# Mutations at a nanobody's interface with a Planctomycetota (2Fe-2S)-binding protein

The nanobody covered a loop-rich surface of its target, a (2Fe-2S)-binding protein from Planctomycetota. There, the last residue of the target sequence, a phenylalanine, lay near a hydrophobic patch and an acidic loop. All structures and effects on binding came from computational models and were not measured.

Target sequence: MTTLVEVRFLPVDRRAWLTPGSTLLEAGAAAGVEIVTGCTRGMCGTDPVRVREGHEGLRGPAEHERGTLDRMGLGPEWRLACSARVERGPVVVEVGAF

Starting nanobody: QVQLVESGGGLVQAGDSLTLSCAASGRFSYGYRTGWFRQHPGKEREFVASIRGEDGTRYYADSVKGRFTISRDDVKNMVYLQMNSLKPEDTAVYYCAAKGAERIDDKWEPKVYWGQGTQVTVSS

A model of the two together, with the target as the first chain:
């Protein structure tokens, strides 16, 4: 039994409902929100997203994602949309802030 | 390389206003996103405010929205943070940051430049 997970994107205030395990990038596409990334070949990190609420519902960052965020000096409130996977919602993210 | 130098910090009382300034120098280009982060004692740096060079969009953390205003002077390469109605919980080291991209080994990599910080202390 699969319960859909709600992801809300700010500041545009759009929402999408995704199956558990979906990326924030996929959620953005479903919500009509463009997230600027370099991810055409799995390279993410041009525009990290800031997680406003629901951190605990996101799968922990993979080694590459953590490394990229650490190199940028960004703390745990930041995630890379192409690799951040949502397991439980609601999750609220801010796009474009940095 | 981009260098950022903050100024304007100090000791103030609750309810006061203070303006932080950030001077950017070096290979600074249009399109750099700029902003302010702060670090409370014993905590990780947290986002405060940012302004996009591309379209001037401004972003604020919920805790400062309505009290702080970010602005940018592209002629002088300055970023400002106007802080009004200051509270003791605003006490922190404030860091200016600039986000860009650098070409490394034929790839574009994200890069964030950080200032050394300026202390703001708000007494009750």
């Amino acid at each position: 039994m699969t319960t859909l997970v709600e992801v809300r994107f700010l500041p545009v205030d759009r929402r999408a409902w995704l199956t558990p395990g979906s990326t924030l990038l996929e959620a953005g596409a479903a919500a009509g929100v463009e997230i600027v990334t370099g991810c055409t070949r799995g390279m993410c990190g041009t525009d990290p997203v800031r997680v406003r609420e629901g951190h605990e519902g996101l799968r922990g960052p993979a080694e590459h994602e953590r490394g990229t965020l650490d190199r940028m000096g960004l703390g745990p409130e930041w995630r890379l949309a192409c690799s951040a996977r949502v397991e439980r919602g609601p999750v609220v993210v801010e796009v474009g802030a940095f | 390389q981009v260098q950022l130098v903050e100024s304007g910090g100090g000791l103030v009382q609750a309810g006061d206003s203070l303006t932080l300034s950030c001077a950017a120098s070096g290979r600074f280009s249009y399109g750099y996103r700029t902003g302010w982060f702060r670090q409370h004692p014993g905590k990780e740096r947290e986002f405060v405010a940012s302004i996009r060079g591309e379209d001037g969009t401004r972003y604020y953390a919920d805790s400062v929205k309505g009290r702080f205003t970010i602005s940018r002077d592209d002629v002088k390469n300055m970023v400002y943070l106007q802080m009004n109605s200051l509270k003791p919980e605003d006490t922190a080291v404030y860091y200016c940051a600039a986000k860009g991209a650098e070409r490394i080994d034929d790839k574009w990599e994200p890069k964030v430049y950080w200032g050394q910080g300026t202390q703001v202390t708000v007494s009750s």

Residues are numbered sequentially along each chain, without an antibody numbering scheme.

In the starting design, target Phe98 was surrounded by binder Arg33 in CDR1, Phe37 in the framework, and Ala97, Lys99 and Val112 in CDR3. Arg33 and Lys99 also formed salt bridges with target Asp47. In CDR2, binder Ser50 and Tyr59 held the stretch leading up to Phe98, while framework Phe37 and Phe47 rested against target Trp78. This design was the first baseline, the running best from which each candidate was made and against which it was judged.

## Thr34→Val, Glu109→Lys, Pro110→Val and Val112→Tyr

This candidate ranked far worse than the baseline, and the model could not place it reliably. Binder Pro110 had rested against target Gly45 and Met72, and Val112 against target Met72 and Phe98. Tyrosine may have been too bulky for the latter site, although no mutation was tested alone.

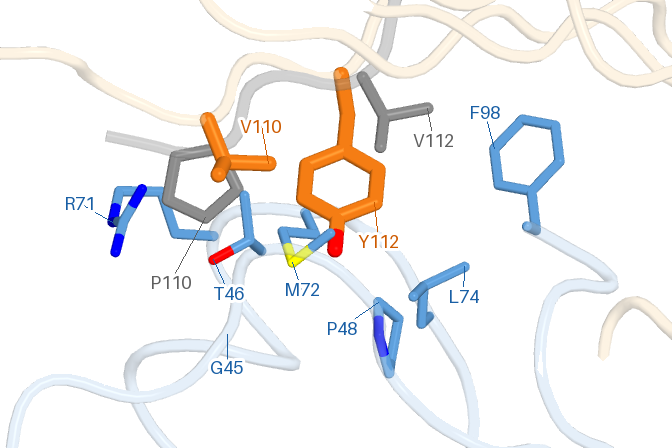
Pro110→Val and Val112→Tyr overlaid on the baseline pose near target Met72 and Phe98, with old side chains gray, new ones orange and target residues blue. Here and below, any dashes link polar atoms that lie close in one sampled model; the discussion ignores those that don't recur across predictions.

## Arg33→Tyr, Tyr59→Asn and Val112→Ile

These mutations were predicted to diminish binding sharply, and no dependable complex emerged. Tyrosine at binder position 33 lacked the charge to pair with target Asp47. Asparagine probably could not replace the Tyr59 ring, which had covered target Pro11, Glu94, Gly96 and Ala97.

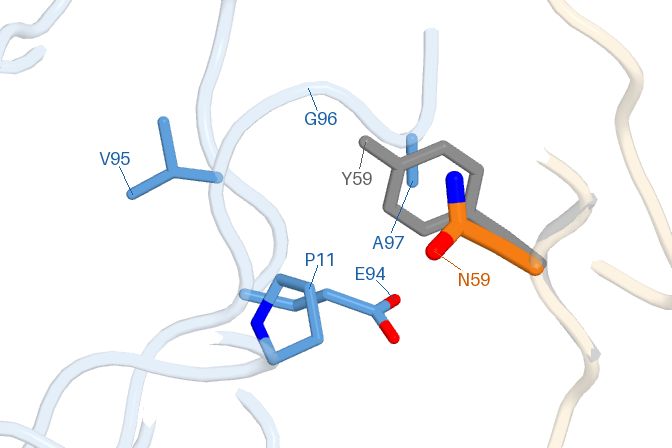
Tyr59→Asn overlaid on the baseline pose beside target Pro11 and Glu94.

## Ser50→Asp, Tyr59→Glu, Ala97→Phe and Lys99→Ser

By the model, this candidate was much less likely to bind, and its position was uncertain. Binder Lys99 had paired with target Asp47 and hydrogen-bonded to the backbone of target Thr46 and Phe98. Serine had neither its charge nor its reach, and phenylalanine at binder position 97 may have crowded Phe98.

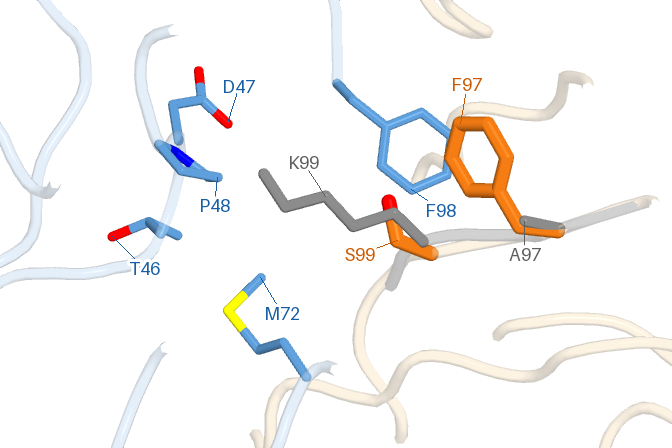
Lys99→Ser and Ala97→Phe on the baseline pose near target Asp47 and Phe98.

## Tyr59→His, Lys99→Val, Glu109→Trp and Pro110→Phe

The candidate ranked worse and docked differently. Binder Val99 made no consistent contact, and His59 now lay against target Leu74. In CDR3, Trp109 met target Glu34 and Val36, while Phe110 formed backbone hydrogen bonds with both and touched target Val12, Val33, Val95 and Gly96. The new aromatic contacts apparently did not compensate for losing the original arrangement.

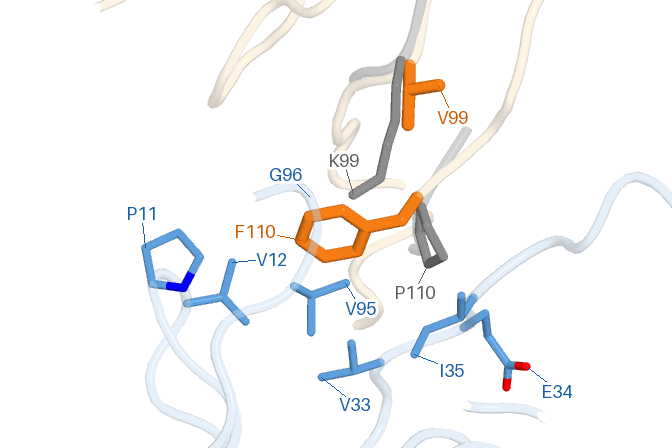
Pro110→Phe and Lys99→Val near target Val12 and Val33, with the old binder laid onto the new pose.

## Ser50→Trp, Arg52→Gln, Lys99→Gln and Val112→Gln

This combination was predicted to be very harmful, leaving the binding mode unresolved. Neutral Gln99 could not keep the salt bridge to target Asp47, and Gln112 put a polar amide where valine had touched target Met72 and Phe98. Tryptophan may also have been too large to replace binder Ser50.

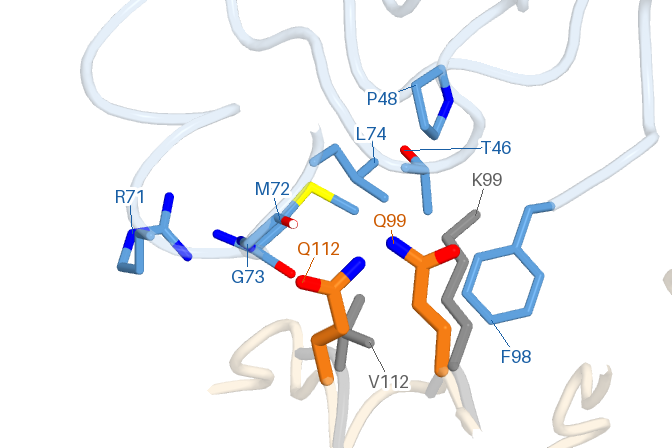
Lys99→Gln and Val112→Gln on the baseline pose beside target Met72 and Phe98.

## Ser50→Asp, Tyr59→Phe and Lys99→Ser

Predicted binding fell steeply, and the model found no convincing placement. Binder Ser50 had hydrogen-bonded to the backbone of target Ala97, and aspartate, normally unable to donate such a bond, may have been a poor substitute. The simultaneous loss of Lys99 obscured any effect of removing the Tyr59 hydroxyl.

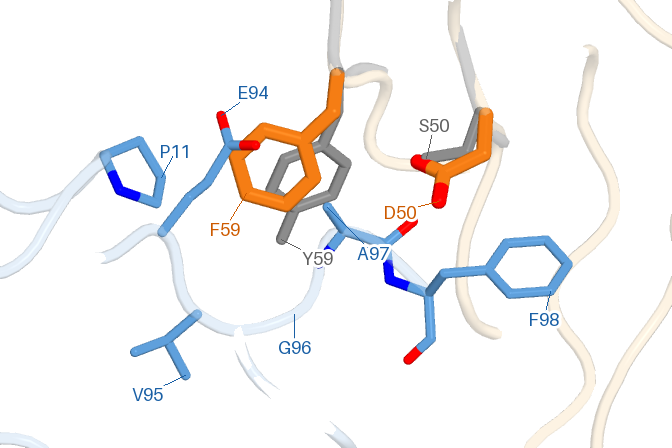
Tyr59→Phe and Ser50→Asp on the baseline pose along target Glu94 to Phe98.

## Arg33→Ser, Ser50→Tyr, Tyr59→Gly and Lys99→Pro

This candidate ranked far below the baseline and had no reliable pose. The mutations removed two positive partners of target Asp47 and the ring that had covered target Pro11. Proline might additionally have distorted the base of CDR3.

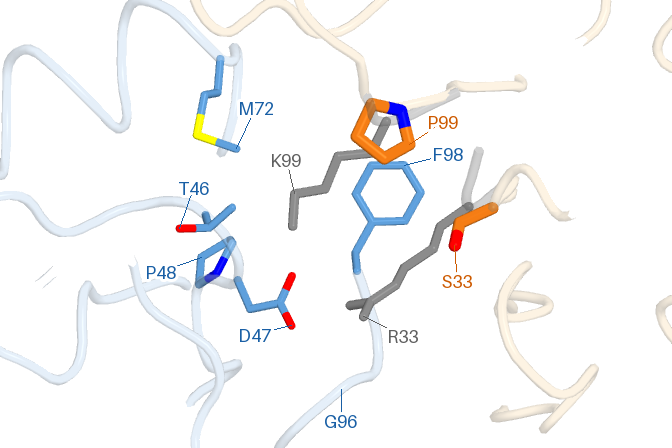
Lys99→Pro and Arg33→Ser on the baseline pose near target Asp47 and Phe98.

## Arg33→Ile, Lys99→Arg, Trp108→Arg and Val112→Ile

These mutations were predicted to boost binding, and all four entered the baseline. Binder Ile33 gave up arginine's polar bonds but stayed against target Phe98. Arg99 kept the salt bridge to target Asp47 and the hydrogen bond to the Phe98 backbone, though not the one to Thr46. Ile112 reached target Leu74 as well as Met72 and Phe98.

Binder position 108 remained peripheral, grazing target Cys44 and Gly45 instead of Met43. In CDR2, Ser50 gained contact with target Phe98, and binder Arg52 bonded to the backbone of target Gly96. A more hydrophobic enclosure for Phe98, with Asp47 still paired, could explain the joint gain.

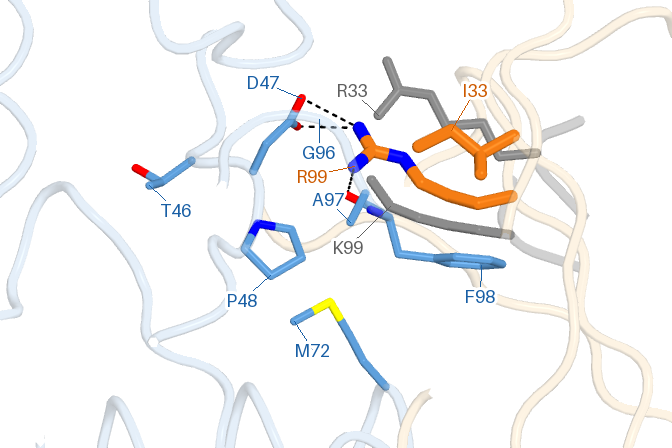
Lys99→Arg and Arg33→Ile beside target Asp47 and Phe98.

## Arg99→Lys, Arg108→Lys and Pro110→Ala

The model judged this candidate less likely to bind than the new baseline. In a shifted pose, binder Lys99 bonded to the backbone of target Thr46 and Phe98 but lacked the Asp47 salt bridge. Ala110 touched target Thr46 instead of Met72, and Lys108 had no lasting contact. Lys99 had reached Asp47 in the starting design, so the lost bridge probably depended on its surroundings.

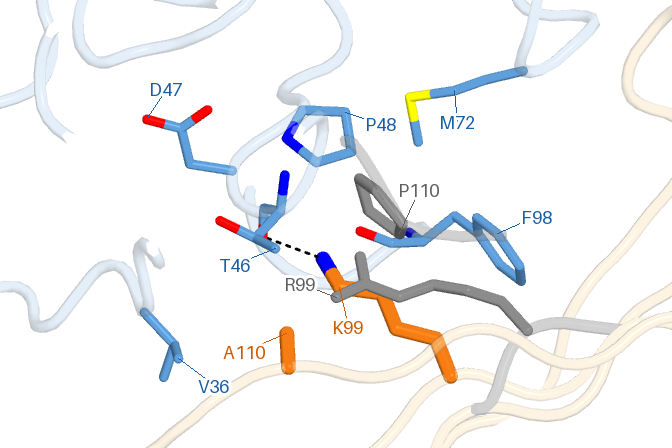
Arg99→Lys and Pro110→Ala near target Thr46, Asp47 and Met72.

## Ala98→Phe, Arg99→Leu and Arg103→Tyr

These CDR3 mutations ranked much worse and gave no trustworthy complex. In the baseline, binder Arg99 and Arg103 both formed salt bridges with target Asp47, and neither replacement was charged. The added bulk at binder position 98, previously at the margin of the interface, may also have mattered.

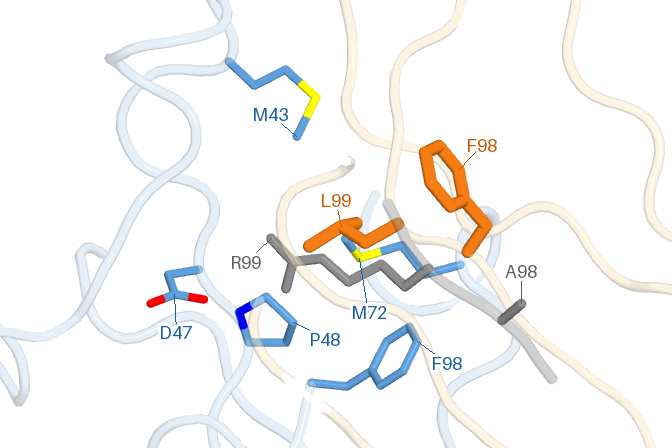
Binder Arg99→Leu and Ala98→Phe near target Asp47 and Phe98.

## Ser50→Arg, Arg52→Tyr and Arg108→Trp

A large loss of binding was predicted, with no clear docking position. Binder Ser50 and Arg52 had hydrogen-bonded to the target backbone at Ala97 and Gly96, respectively. A long arginine and a rigid ring may have disrupted that close fit, while the effect of restoring Trp108 could not be separated.

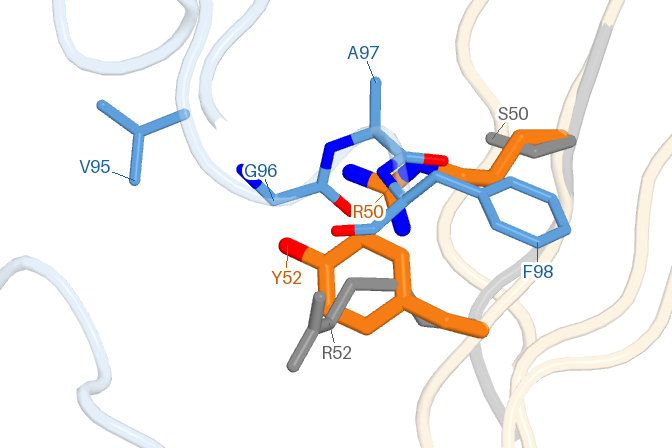
Binder Arg52→Tyr and Ser50→Arg on the baseline pose beside target Gly96 and Ala97.

## Tyr32→Thr, Ile33→Val, Thr34→Asn and Arg99→Asn

This set was predicted to be strongly harmful, and its pose was uncertain. Binder Tyr32 and Thr34 had made little or no contact, whereas Ile33 and Arg99 both lay against target Phe98. Shortening that pair probably loosened the enclosure, and asparagine could not balance the charge of target Asp47.

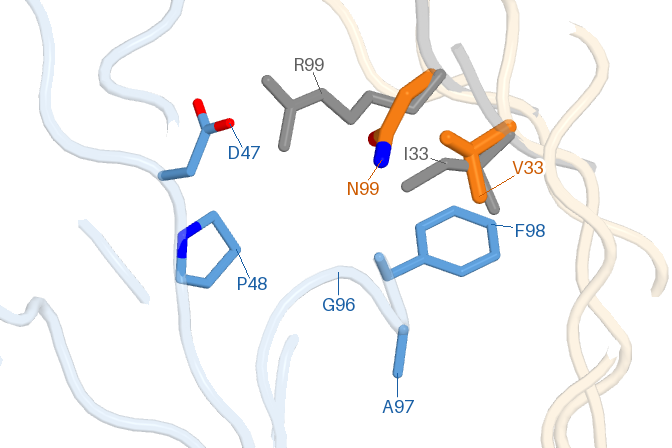
Arg99→Asn and Ile33→Val on the baseline pose near target Asp47 and Phe98.

## Tyr32→Arg, Tyr59→His and Glu109→Ser

The candidate ranked far worse and could not be docked with confidence, even with Arg99 intact. Binder Tyr59 had covered target Pro11 and bonded to the backbone of target Val95, a span the smaller histidine may not have matched. Serine also removed the charge with which Glu109 had paired with target Arg71.

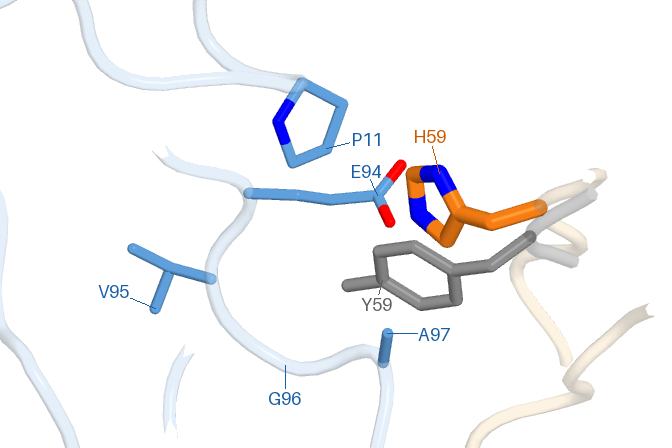
Tyr59→His on the baseline pose beside target Pro11 and Val95.

## Asp55→Asn, Arg103→Tyr and Pro110→Leu

This set was predicted to be helpful, and all three mutations were carried into the baseline. Binder Leu110 touched target Gly45 as well as Met72. Tyr103 lost arginine's salt bridge to target Asp47, but binder Arg108 now formed one, and also lay against target Val36 and hydrogen-bonded to the Gly45 backbone.

Binder position 55 made no steady contact before or after, and Glu109 lost its bridge to target Arg71. The gain plausibly came from CDR3 settling differently against the target, with the unmutated Arg108 supplying much of the new contact.

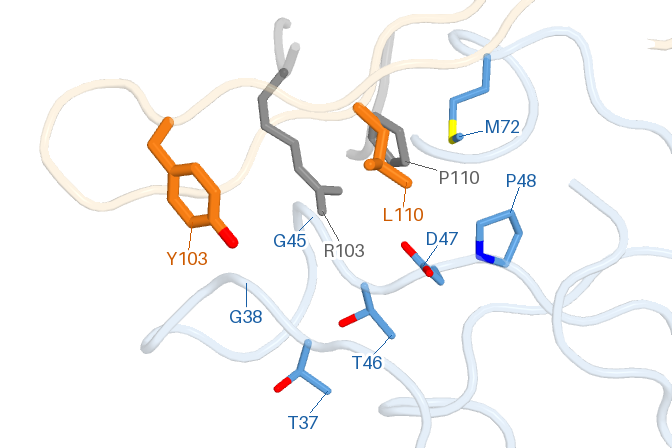
Pro110→Leu and Arg103→Tyr near target Gly45, Asp47 and Met72.

## Arg52→Lys, Arg99→Glu, Lys107→Asn and Arg108→Tyr

Against the updated baseline, binding was predicted to be far less likely, and no credible pose was found. Both binder arginines paired with target Asp47 were gone, and Glu99 would be expected to repel that residue. Binder Lys107 had held no consistent contact to lose.

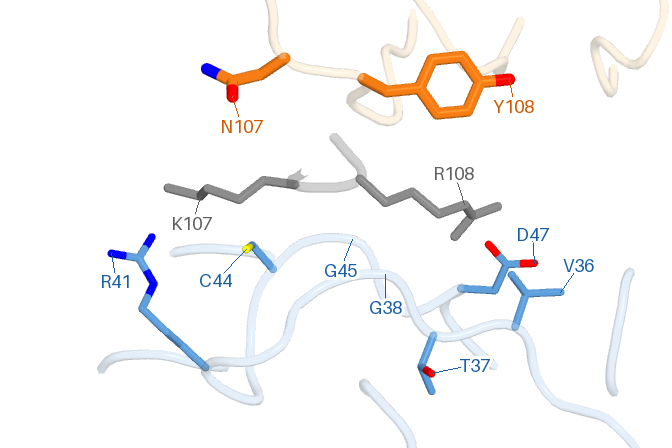
Arg108→Tyr and Lys107→Asn on the baseline pose near target Val36, Gly45 and Asp47.

## Arg52→His, Tyr59→Phe, Arg99→Leu and Arg108→Tyr

These mutations greatly diminished predicted binding and left the placement in doubt. Target Asp47 again lost both arginine partners, this time to neutral residues, suggesting that a large drop did not require repulsion. Binder Phe59 also lacked the hydroxyl for bonding to target Val95.

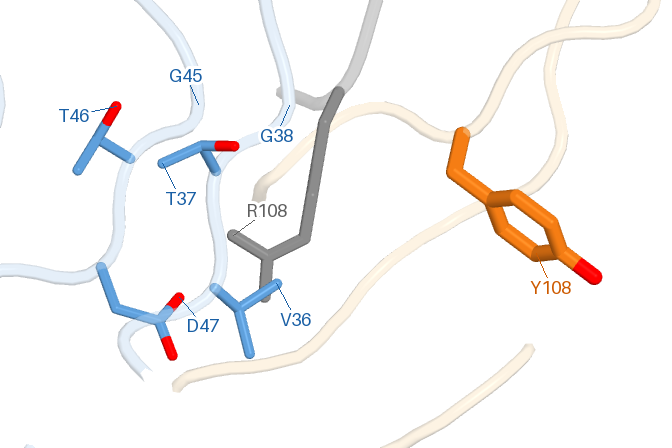
Arg108→Tyr on the baseline pose beside target Val36, Gly45 and Asp47.

## Thr34→Arg, Arg108→His and Leu110→Arg

This candidate ranked much worse. Binder His108 only brushed target Met43 and Thr46, and Arg34 scarcely reached target Phe98. Arg110 exchanged leucine's packing for a salt bridge with target Asp47. Binder Glu109 regained its bridge to target Arg71, while Phe47 lost a backbone hydrogen bond to target Glu77. The added salt bridges apparently could not replace the packing and hydrogen bonds that were lost.

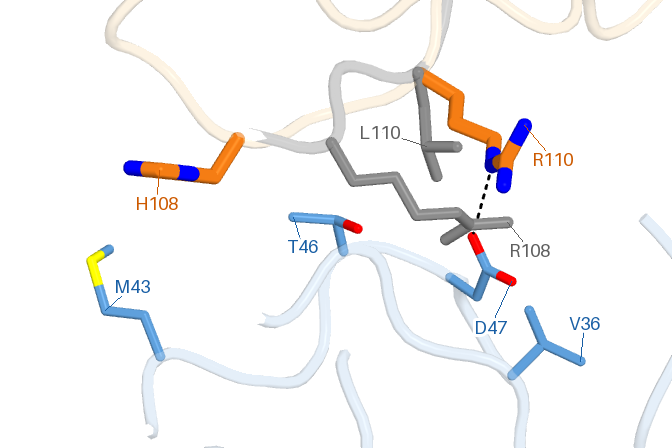
Arg108→His and Leu110→Arg near target Met43 and Asp47, with the old binder laid onto the new pose.

## Thr34→Phe, Ala97→Phe and Arg108→Asp

The model predicted severe harm and settled on no reliable complex. Aspartate reversed the charge at binder position 108, which had faced target Asp47. Phenylalanine at binder position 97 may again have taken space needed by target Phe98.

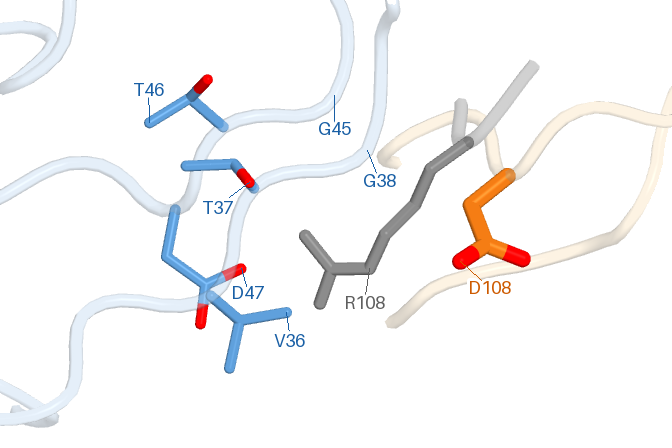
Arg108→Asp on the baseline pose beside target Gly45 and Asp47.

## The final design and what the predictions favored

The best design combined Arg33→Ile, Asp55→Asn, Lys99→Arg, Arg103→Tyr, Trp108→Arg, Pro110→Leu and Val112→Ile. It ranked far better than the start, and its interface was modelled with confidence.

Final nanobody: QVQLVESGGGLVQAGDSLTLSCAASGRFSYGYITGWFRQHPGKEREFVASIRGENGTRYYADSVKGRFTISRDDVKNMVYLQMNSLKPEDTAVYYCAARGAEYIDDKRELKIYWGQGTQVTVSS

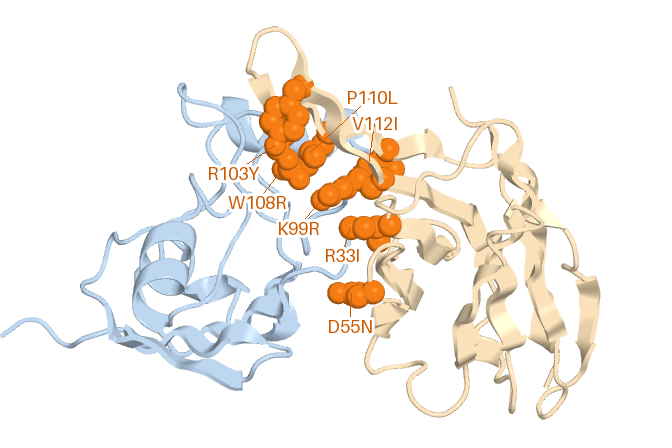
The final complex, with the target pale blue, the binder pale orange and side chains that differ from the start as orange spheres.

The predictions favored a binder that enclosed target Phe98 with hydrophobic Ile33, Phe37, Ala97 and Ile112, and covered target Met72 with aliphatic Leu110 and Ile112. They favored arginines at binder positions 99 and 108, each pairing with target Asp47 while also packing and hydrogen-bonding to the target backbone. In CDR2, the best design kept a small Ser50, Arg52 and the ring and hydroxyl of Tyr59 along the target's final residues. Its framework still contacted target Trp78 through Phe47 and target Arg52 through Asp62.

The predictions disfavored candidates with neutral or acidic residues at binder position 99, larger residues at 50 or 97, polar residues at 112, or replacements for Tyr59 or Arg108. Because mutations always came in groups, these preferences for single positions remained inferences.